Client: The target is a bacterial Hpt domain-containing protein: MDFSVPAQRLGLEIEEYIDLIELFLETSETDISGMEKAAVVSDYAALAERSHSLKGSSGNLGLNEIYEKAKQIEANARNNSLEGLDNLLLHIKQQVVAITDSVKAQA

The starting antibody Fv, numbered sequentially along each chain, is: VH: DVQLQESGPGLVKPSQSLSLTCSVTGYSGNLVVLWNWIRQFPGNKLEWMGYIFSFGTISYNPSLKNRVSITRDTSKNQFFLKLNSVTAEDTARYYCTRLARGEEYWGQGTLVTVSA VL: DIVMTQSQKFMSTSVGDRVSITCKASQNVGNYLAWYQQKPGQSPKLLIYSAINRQTGVPDRFTGSGSGTDFTLTINNMKSEDLADYFCQQLYSNSFTFGAGTKLELK

Modelled complex:
Amino acid sequence: MDFSVPAQRLGLEIEEYIDLIELFLETSETDISGMEKAAVVSDYAALAERSHSLKGSSGNLGLNEIYEKAKQIEANARNNSLEGLDNLLLHIKQQVVAITDSVKAQA
Amino acid sequence: DVQLQESGPGLVKPSQSLSLTCSVTGYSGNLVVLWNWIRQFPGNKLEWMGYIFSFGTISYNPSLKNRVSITRDTSKNQFFLKLNSVTAEDTARYYCTRLARGEEYWGQGTLVTVSA
Amino acid sequence: DIVMTQSQKFMSTSVGDRVSITCKASQNVGNYLAWYQQKPGQSPKLLIYSAINRQTGVPDRFTGSGSGTDFTLTINNMKSEDLADYFCQQLYSNSFTFGAGTKLELK
Repeated sequence: MDFSVPAQRLGLEIEEYIDLIELFLETSETDISGMEKAAVVSDYAALAERSHSLKGSSGNLGLNEIYEKAKQIEANARNNSLEGLDNLLLHIKQQVVAITDSVKAQA
Repeated sequence: DVQLQESGPGLVKPSQSLSLTCSVTGYSGNLVVLWNWIRQFPGNKLEWMGYIFSFGTISYNPSLKNRVSITRDTSKNQFFLKLNSVTAEDTARYYCTRLARGEEYWGQGTLVTVSA
Repeated sequence: DIVMTQSQKFMSTSVGDRVSITCKASQNVGNYLAWYQQKPGQSPKLLIYSAINRQTGVPDRFTGSGSGTDFTLTINNMKSEDLADYFCQQLYSNSFTFGAGTKLELK
């Protein structure tokens, strides 16, 4: 992934942006785990809360693919729906792995 | 319909490791699935041993003091339990379960006896 | 660990009765509570998930109620095939725990 564009848009040096990405990777694991637990028990309120948190944190960092998928999960959960959840979560996790790999390659 | 079946040795010696396989068959359209290992002691007490999500998140019962590990082979639709350093107190019927979208399926269970 | 307490180890009942089985959590578990039925020689069978929702195929004489720490499974118009062990389980924490069970017996 190219971190230079989102870093520039936030007015950050690339090293500062990568520090925020590393914090995001830690907190996103908690949010994703919480979404998985909510989903397997059909807890729509908890699913909406956890997806909202992930939407906010990813949006603040310009991680658009994660943001849009978390937004869709949140919208569906607020309508008591798990539509598309399995694929949306899969894609989010794949993006988190790709971001993790990109951070490691730049270290 | 989803079916689960436990398999493994029915007799294990003390201090050895217990290894079980859960084989899953039937339709599953769900990708967000939680797989459990649960055991039932003589006297019917149930103990949750651990879970693994389809995407690899794992949690274990702390009372098993890191003796337990759960792994999954997605290519064979199987998941596994390993319990180390067994004693007679680990004698139980062992079940695997699948939880998705508020619904849970259980295997028939397999009896494991720990005896010299 | 969250301790799940079923204070009634045995309950004597008669066909046609209304039976209430209680379960208390040592801390708030929201609605992350399941009820199971186990007949002799069989695997446990899920009856109720998320405190109030019947699993597919469970008769409507089985009703789950409660939230937070206090939960009840009610059997209206008890039948002879309902003589079994009943367990509660919390799914709130990362360590899912069971109650010790309640056995229904004929008077």

Consultant: All structures and binding effects discussed here are computed, not measured.

Client: What does VH G29Q/T57N with VL Y92D do?

Consultant: Computed binding goes down. Originally, VH G29 grazes target D86, VH T57 grazes target E36 and K93, and the VL Y92 backbone hydrogen-bonds to target K37. The mutant has no reliable pose, so its contacts are unknown and no single mutation can be blamed.

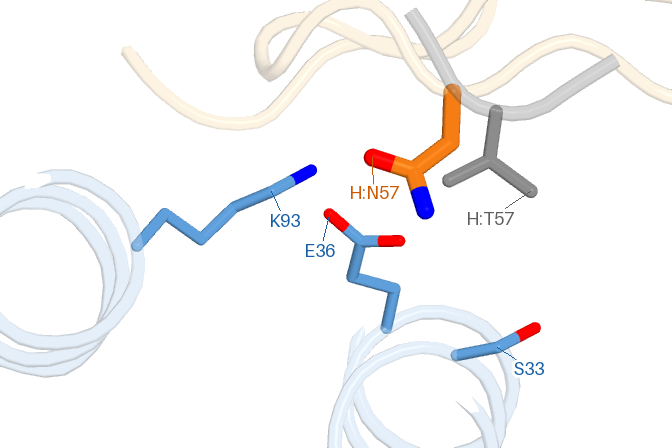
VH T57N, overlaid on the earlier pose, near target S33, E36 and K93, with old side chains gray, new ones orange and target residues blue. Here and below, any dashes link polar atoms that lie close in one sampled model; only those that persist from model to model count as bonds in the text.

Client: And VH N30R/L31R with VL S93R?

Consultant: This is a far poorer predicted binder, with no dependable placement. VH L31 normally rests against target D86 and hydrogen-bonds to it through the backbone, while VH N30 and VL S93 only brush the target. Arginine might seem a natural partner for D86, but the added bulk and charge may be too much together.

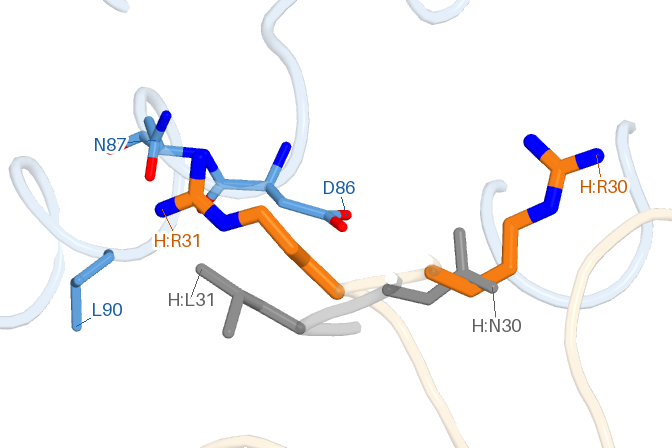
VH N30R/L31R, overlaid on the earlier pose, near target D86, N87 and L90.

Client: How about aromatics, VH L99F with VL N31Y/S93Y?

Consultant: The mutant underperforms in silico. VH L99 packs against target V40, whereas VL N31 and S93 skim target D43 and K37, respectively. The rings could crowd these sites, though the new pose is too uncertain to tell.

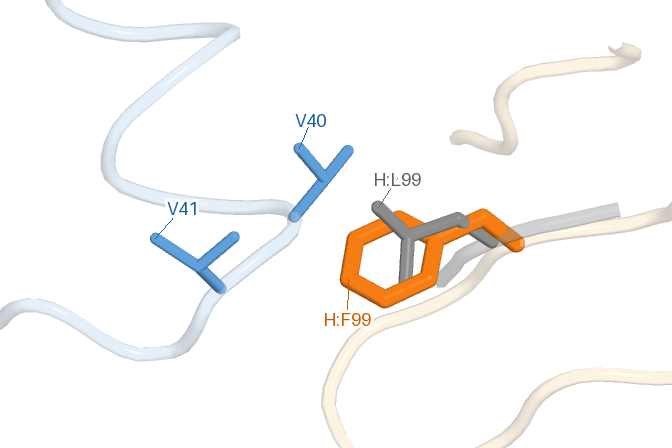
VH L99F, overlaid on the earlier pose, near target V40 and V41.

Client: What happens with VL S50Y?

Consultant: Computed binding goes up, making this the best design so far. The serine in CDR-L2 hydrogen-bonds to the backbone of target V41. Tyrosine instead packs against target V41 and D43 and hydrogen-bonds to D43. A ring with a polar tip probably suits this pairing of a nonpolar and an acidic residue, outweighing the loss of a backbone hydrogen bond from VH R101 to target S42.

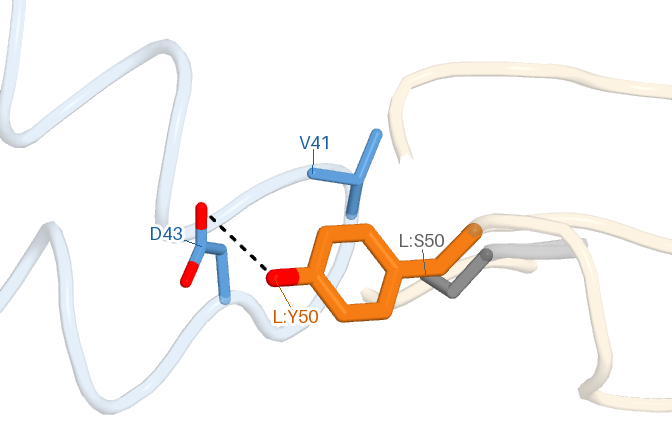
VL S50Y beside target V41 and D43.

Client: Keeping that, what about VH V33F with VL L91F?

Consultant: Computed binding drops sharply. Beforehand, VH V33 just reaches target V40, and the VL L91 backbone hydrogen-bonds to target K37. No convincing pose emerges with the phenylalanines, which may be too large to leave these loops in shape.

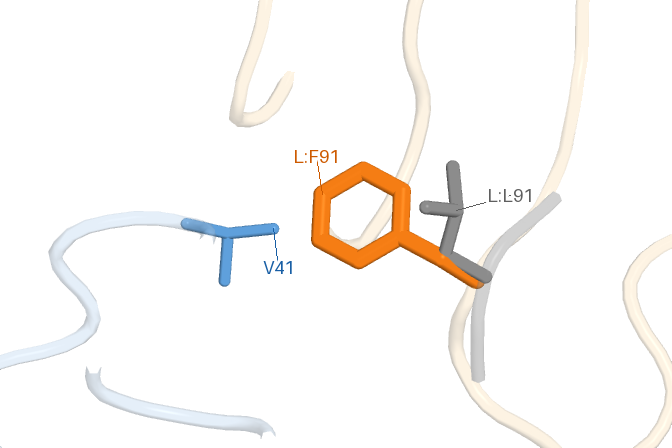
VL L91F, overlaid on the earlier pose, near target V41.

Client: And VH R101E/G102H with VL F96R?

Consultant: It underperforms badly in silico, with no trustworthy pose. In CDR-H3, VH R101 forms a salt bridge with target D86 and packs against target L82, and both VH R101 and G102 make backbone-to-backbone hydrogen bonds with target V40. Glutamate would likely repel D86, and histidine may distort the loop. VL F96 only grazes target K37, and its share is unknown.

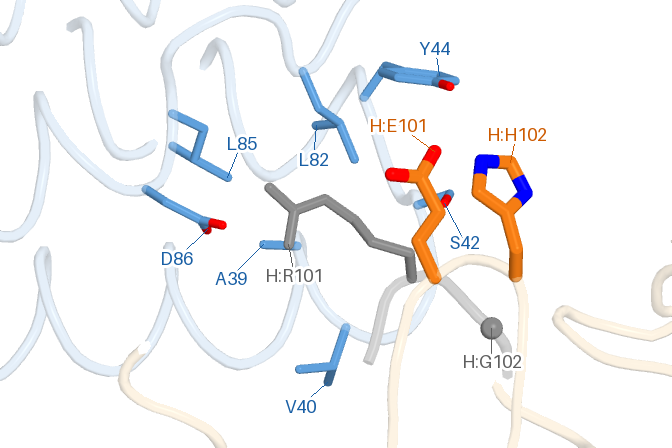
VH R101E/G102H, overlaid on the earlier pose, near target V40, L82 and D86.

Client: What comes of VH G29N/V32R with VL Y49R?

Consultant: A much poorer predicted binder. VH V32 sits against target E36 and D86, with a backbone hydrogen bond to D86, while VH G29 and framework VL Y49 are peripheral. Despite the nearby acids, arginine may not fit where the compact valine does, but there is no reliable pose to confirm that.

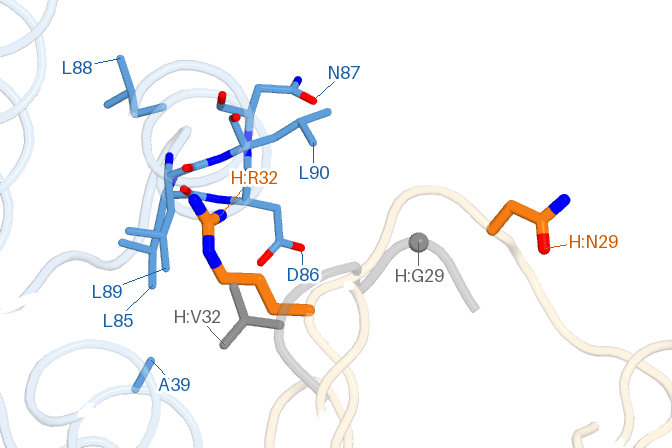
VH G29N/V32R, overlaid on the earlier pose, near target L85, D86 and L89.

Client: What about VH R101V alone?

Consultant: Computed binding falls steeply, and this time the mutation is isolated. Valine cannot form the salt bridge to target D86 and is probably too short to reach target L82. The pose becomes uncertain, suggesting that arginine's length and charge help anchor the interface.

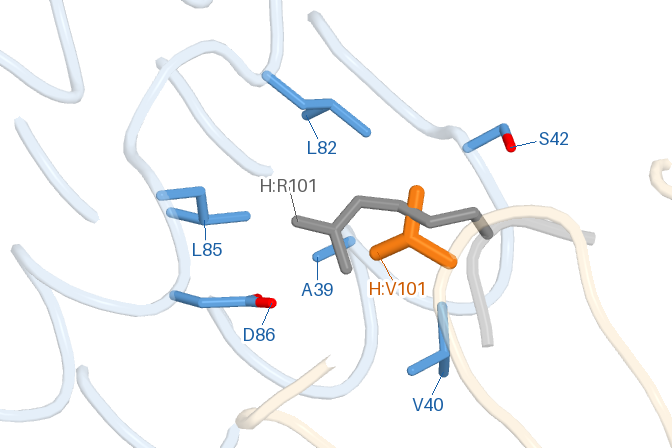
VH R101V near target V40, L82 and D86.

Client: And VH L31S?

Consultant: It is a poorer predicted binder. Like leucine, serine touches and hydrogen-bonds to target D86, and VH V32 even gains packing against target L85. The contacts don't explain the decline, although a larger nonpolar side chain may support CDR-H1 better.

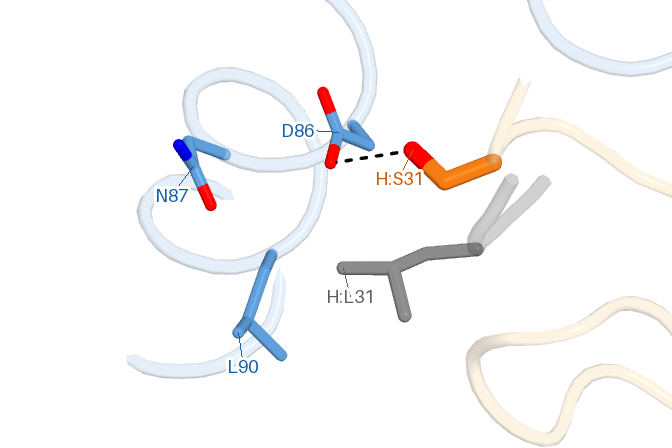
VH L31S near target D86, N87 and L90.

Client: Next door, what does VH N30G do?

Consultant: Computed binding goes down. Asparagine and glycine both make only glancing contact with target D86, so the interface offers no explanation. Glycine might make the loop too flexible.

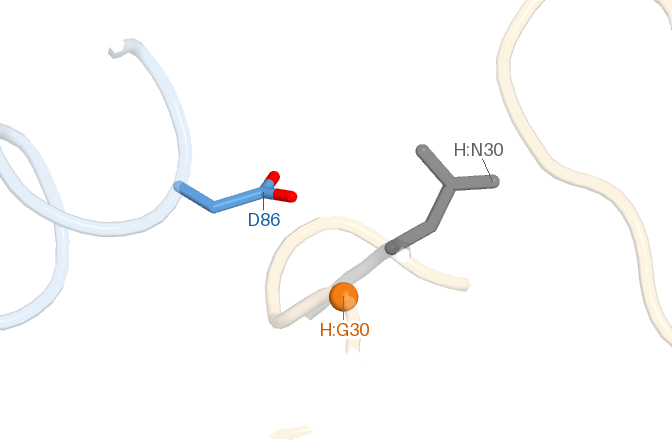
VH N30G near target D86.

Client: How does VH S54Y/F55L fare?

Consultant: It outperforms in silico and becomes the best design so far. In CDR-H2, VH L55 keeps phenylalanine's packing against target L90 and K93 and adds a backbone hydrogen bond to K93. Neither serine nor tyrosine at VH 54 touches the target steadily. Elsewhere, VH L31 gains packing with target L90, VH V32 with target L85, and VH T57 hydrogen-bonds to target K93. The loops seem to settle more closely against the helix, though neither mutation can take sole credit.

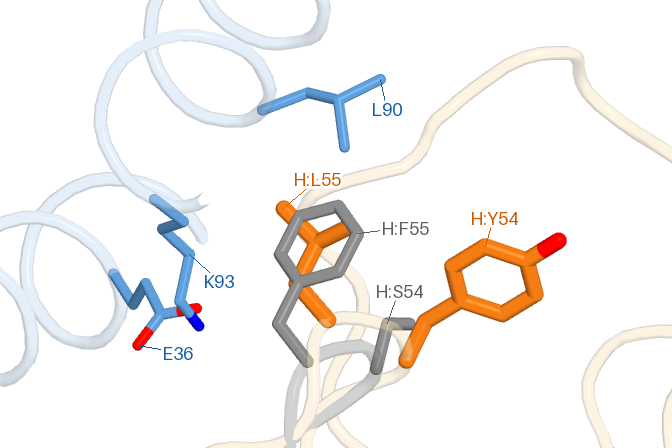
VH S54Y/F55L near target E36, L90 and K93.

Client: Building on that, VH F53I with VL Y49Q?

Consultant: This mutant underperforms in silico. VH F53 spans target E36, K37 and V40, but isoleucine retains only E36. VL Q49 packs against target V41, which the tyrosine merely brushes. Reduced coverage at VH 53 may outweigh that gain, although the mutations aren't tested separately.

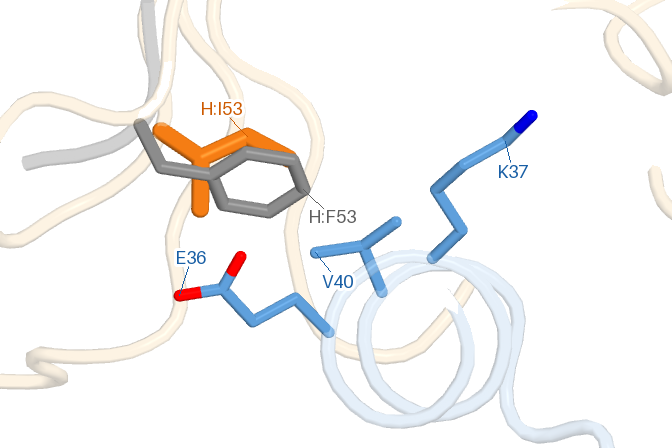
VH F53I near target E36, K37 and V40.

Client: What about VH V32H/F53Y/R101N?

Consultant: Computed binding goes down a long way, and no credible pose remains. The mutations replace the valine nestled among target E36, L85, D86 and L89, add a hydroxyl to the ring lying over target E36, K37 and V40, and remove the charge that pairs with target D86. Given VH R101V, losing arginine could be enough, so this says little about the others.

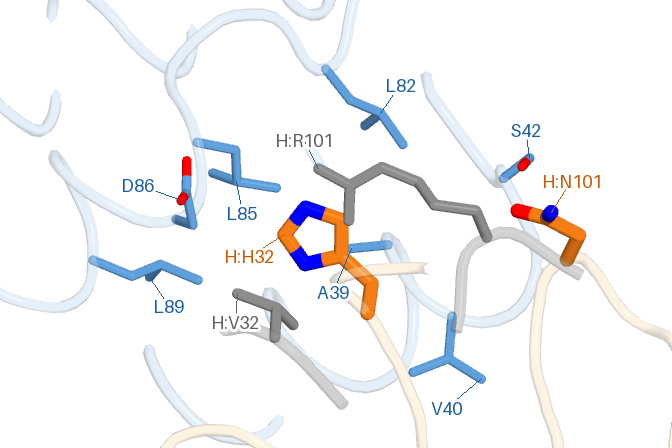
VH V32H/R101N near target V40, L82, L85, D86 and L89.

Client: And VH L31I/F53L with VL S95P?

Consultant: This is a better predicted binder and takes over as the best design so far. VH L53 gives up target V40 but keeps E36 and K37 and adds S33. Leucine, branching farther from the backbone, may follow this helix better than isoleucine does. VH I31 still packs against target D86 but loses its hydrogen bond there and its contact with target L90. VL 95 has no steady target contact before or after.

VH Y54 now engages, packing against target D86 and hydrogen-bonding to that residue's backbone, while its own backbone bonds to target E36. Meanwhile, VH L55 and T57 lose their hydrogen bonds to target K93, and VH T57 also loses its bond to target E36. The gain may come from this reseating of CDR-H2, but it belongs to the combination.

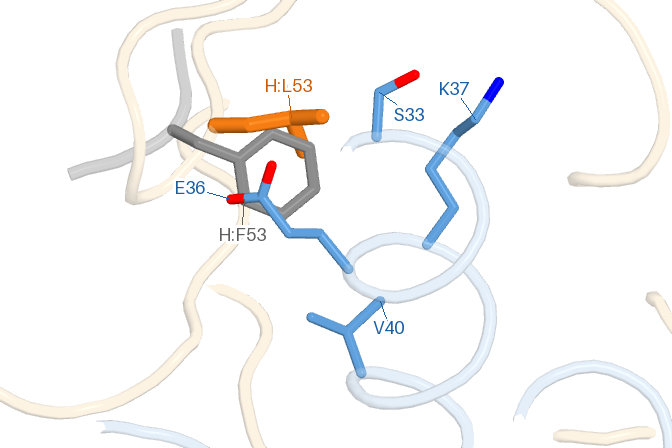
VH F53L near target S33, E36, K37 and V40.

Client: From there, what does VH L55R/G102N do?

Consultant: It underperforms heavily in silico, with no dependable pose. VH L55 packs against target E36, L89, L90 and K93, so arginine would put a positive charge beside leucines and a lysine. Asparagine at VH 102 may also disturb glycine's backbone bond to target V40. Either could be responsible.

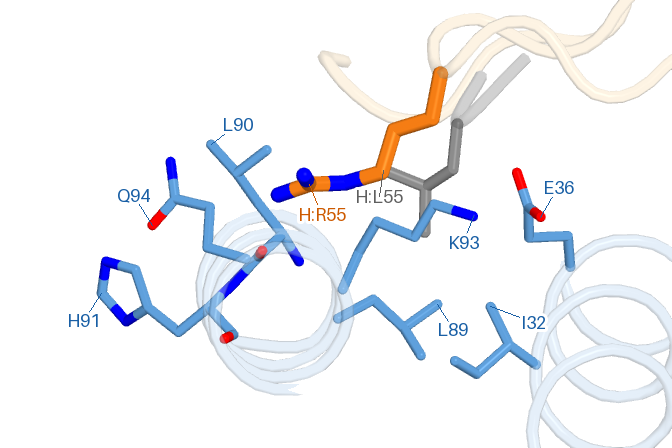
VH L55R, overlaid on the earlier pose, near target E36, L89, L90 and K93.

Client: How about VH V32I/L99Q/R101E?

Consultant: It is a far poorer predicted binder whose placement is unresolved. Isoleucine enlarges the valine touching target E36, L85 and D86, and glutamine brings a polar group to target V40. Glutamate replaces the salt bridge to target D86 with like charges, the likeliest problem, since every mutant lacking VH R101 fares much worse.

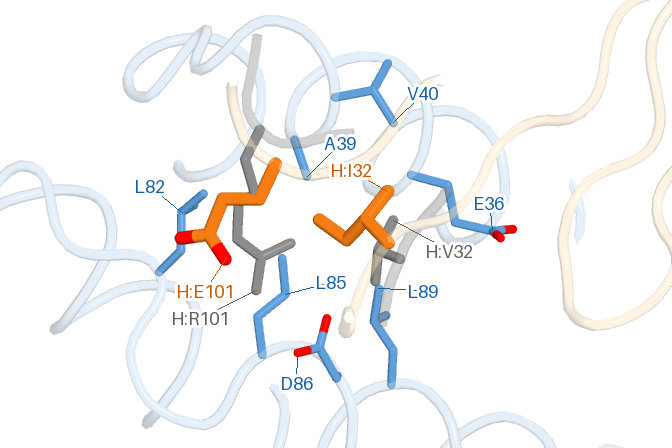
VH V32I/R101E, overlaid on the earlier pose, near target E36, V40, L82 and D86.

Client: Which design comes out best overall?

Consultant: The one carrying VH L31I/F53L/S54Y/F55L and VL S50Y/S95P. It is a far better predicted binder than the start, with a confidently modelled interface. Its sequence is: VH: DVQLQESGPGLVKPSQSLSLTCSVTGYSGNIVVLWNWIRQFPGNKLEWMGYILYLGTISYNPSLKNRVSITRDTSKNQFFLKLNSVTAEDTARYYCTRLARGEEYWGQGTLVTVSA VL: DIVMTQSQKFMSTSVGDRVSITCKASQNVGNYLAWYQQKPGQSPKLLIYYAINRQTGVPDRFTGSGSGTDFTLTINNMKSEDLADYFCQQLYSNPFTFGAGTKLELK

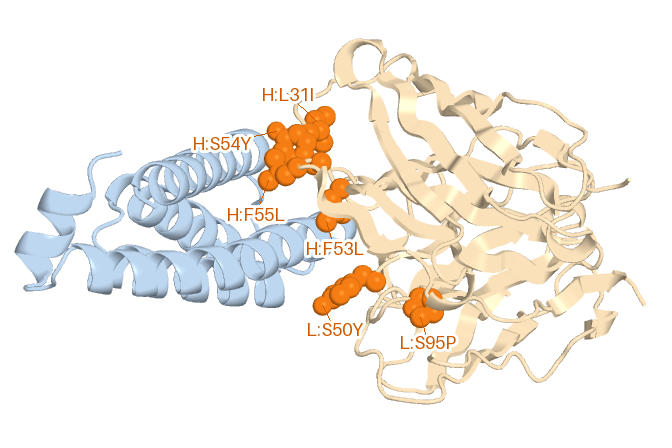
The whole final complex, with the target pale blue, the binder pale orange and side chains that differ from the start as orange spheres.

Client: So what does this target want from a binder?

Consultant: The predictions favor a long, positive side chain at VH 101, pairing with target D86 and lying against L82. They favor nonpolar cover for target V40 from VH L34 and L99, with the backbone of VH R101 and G102 bonding to it. Tyrosines at VL 32 and 50 suit target V41 and D43, offering both packing and hydrogen bonds.

Along the helices, the favored design uses moderately sized aliphatic residues: VH I31 and V32 around target D86, VH L53 over target S33, E36 and K37, and VH L55 against target L89, L90 and K93. VH Y54 links target E36 and D86.

Above all, the predictions argue against replacing VH R101, and also against serine at VH 31 or glycine at VH 30. Extra arginines, and phenylalanines at VH 33, VH 99 or VL 91, look unfavorable too, though that evidence comes only from combined mutations.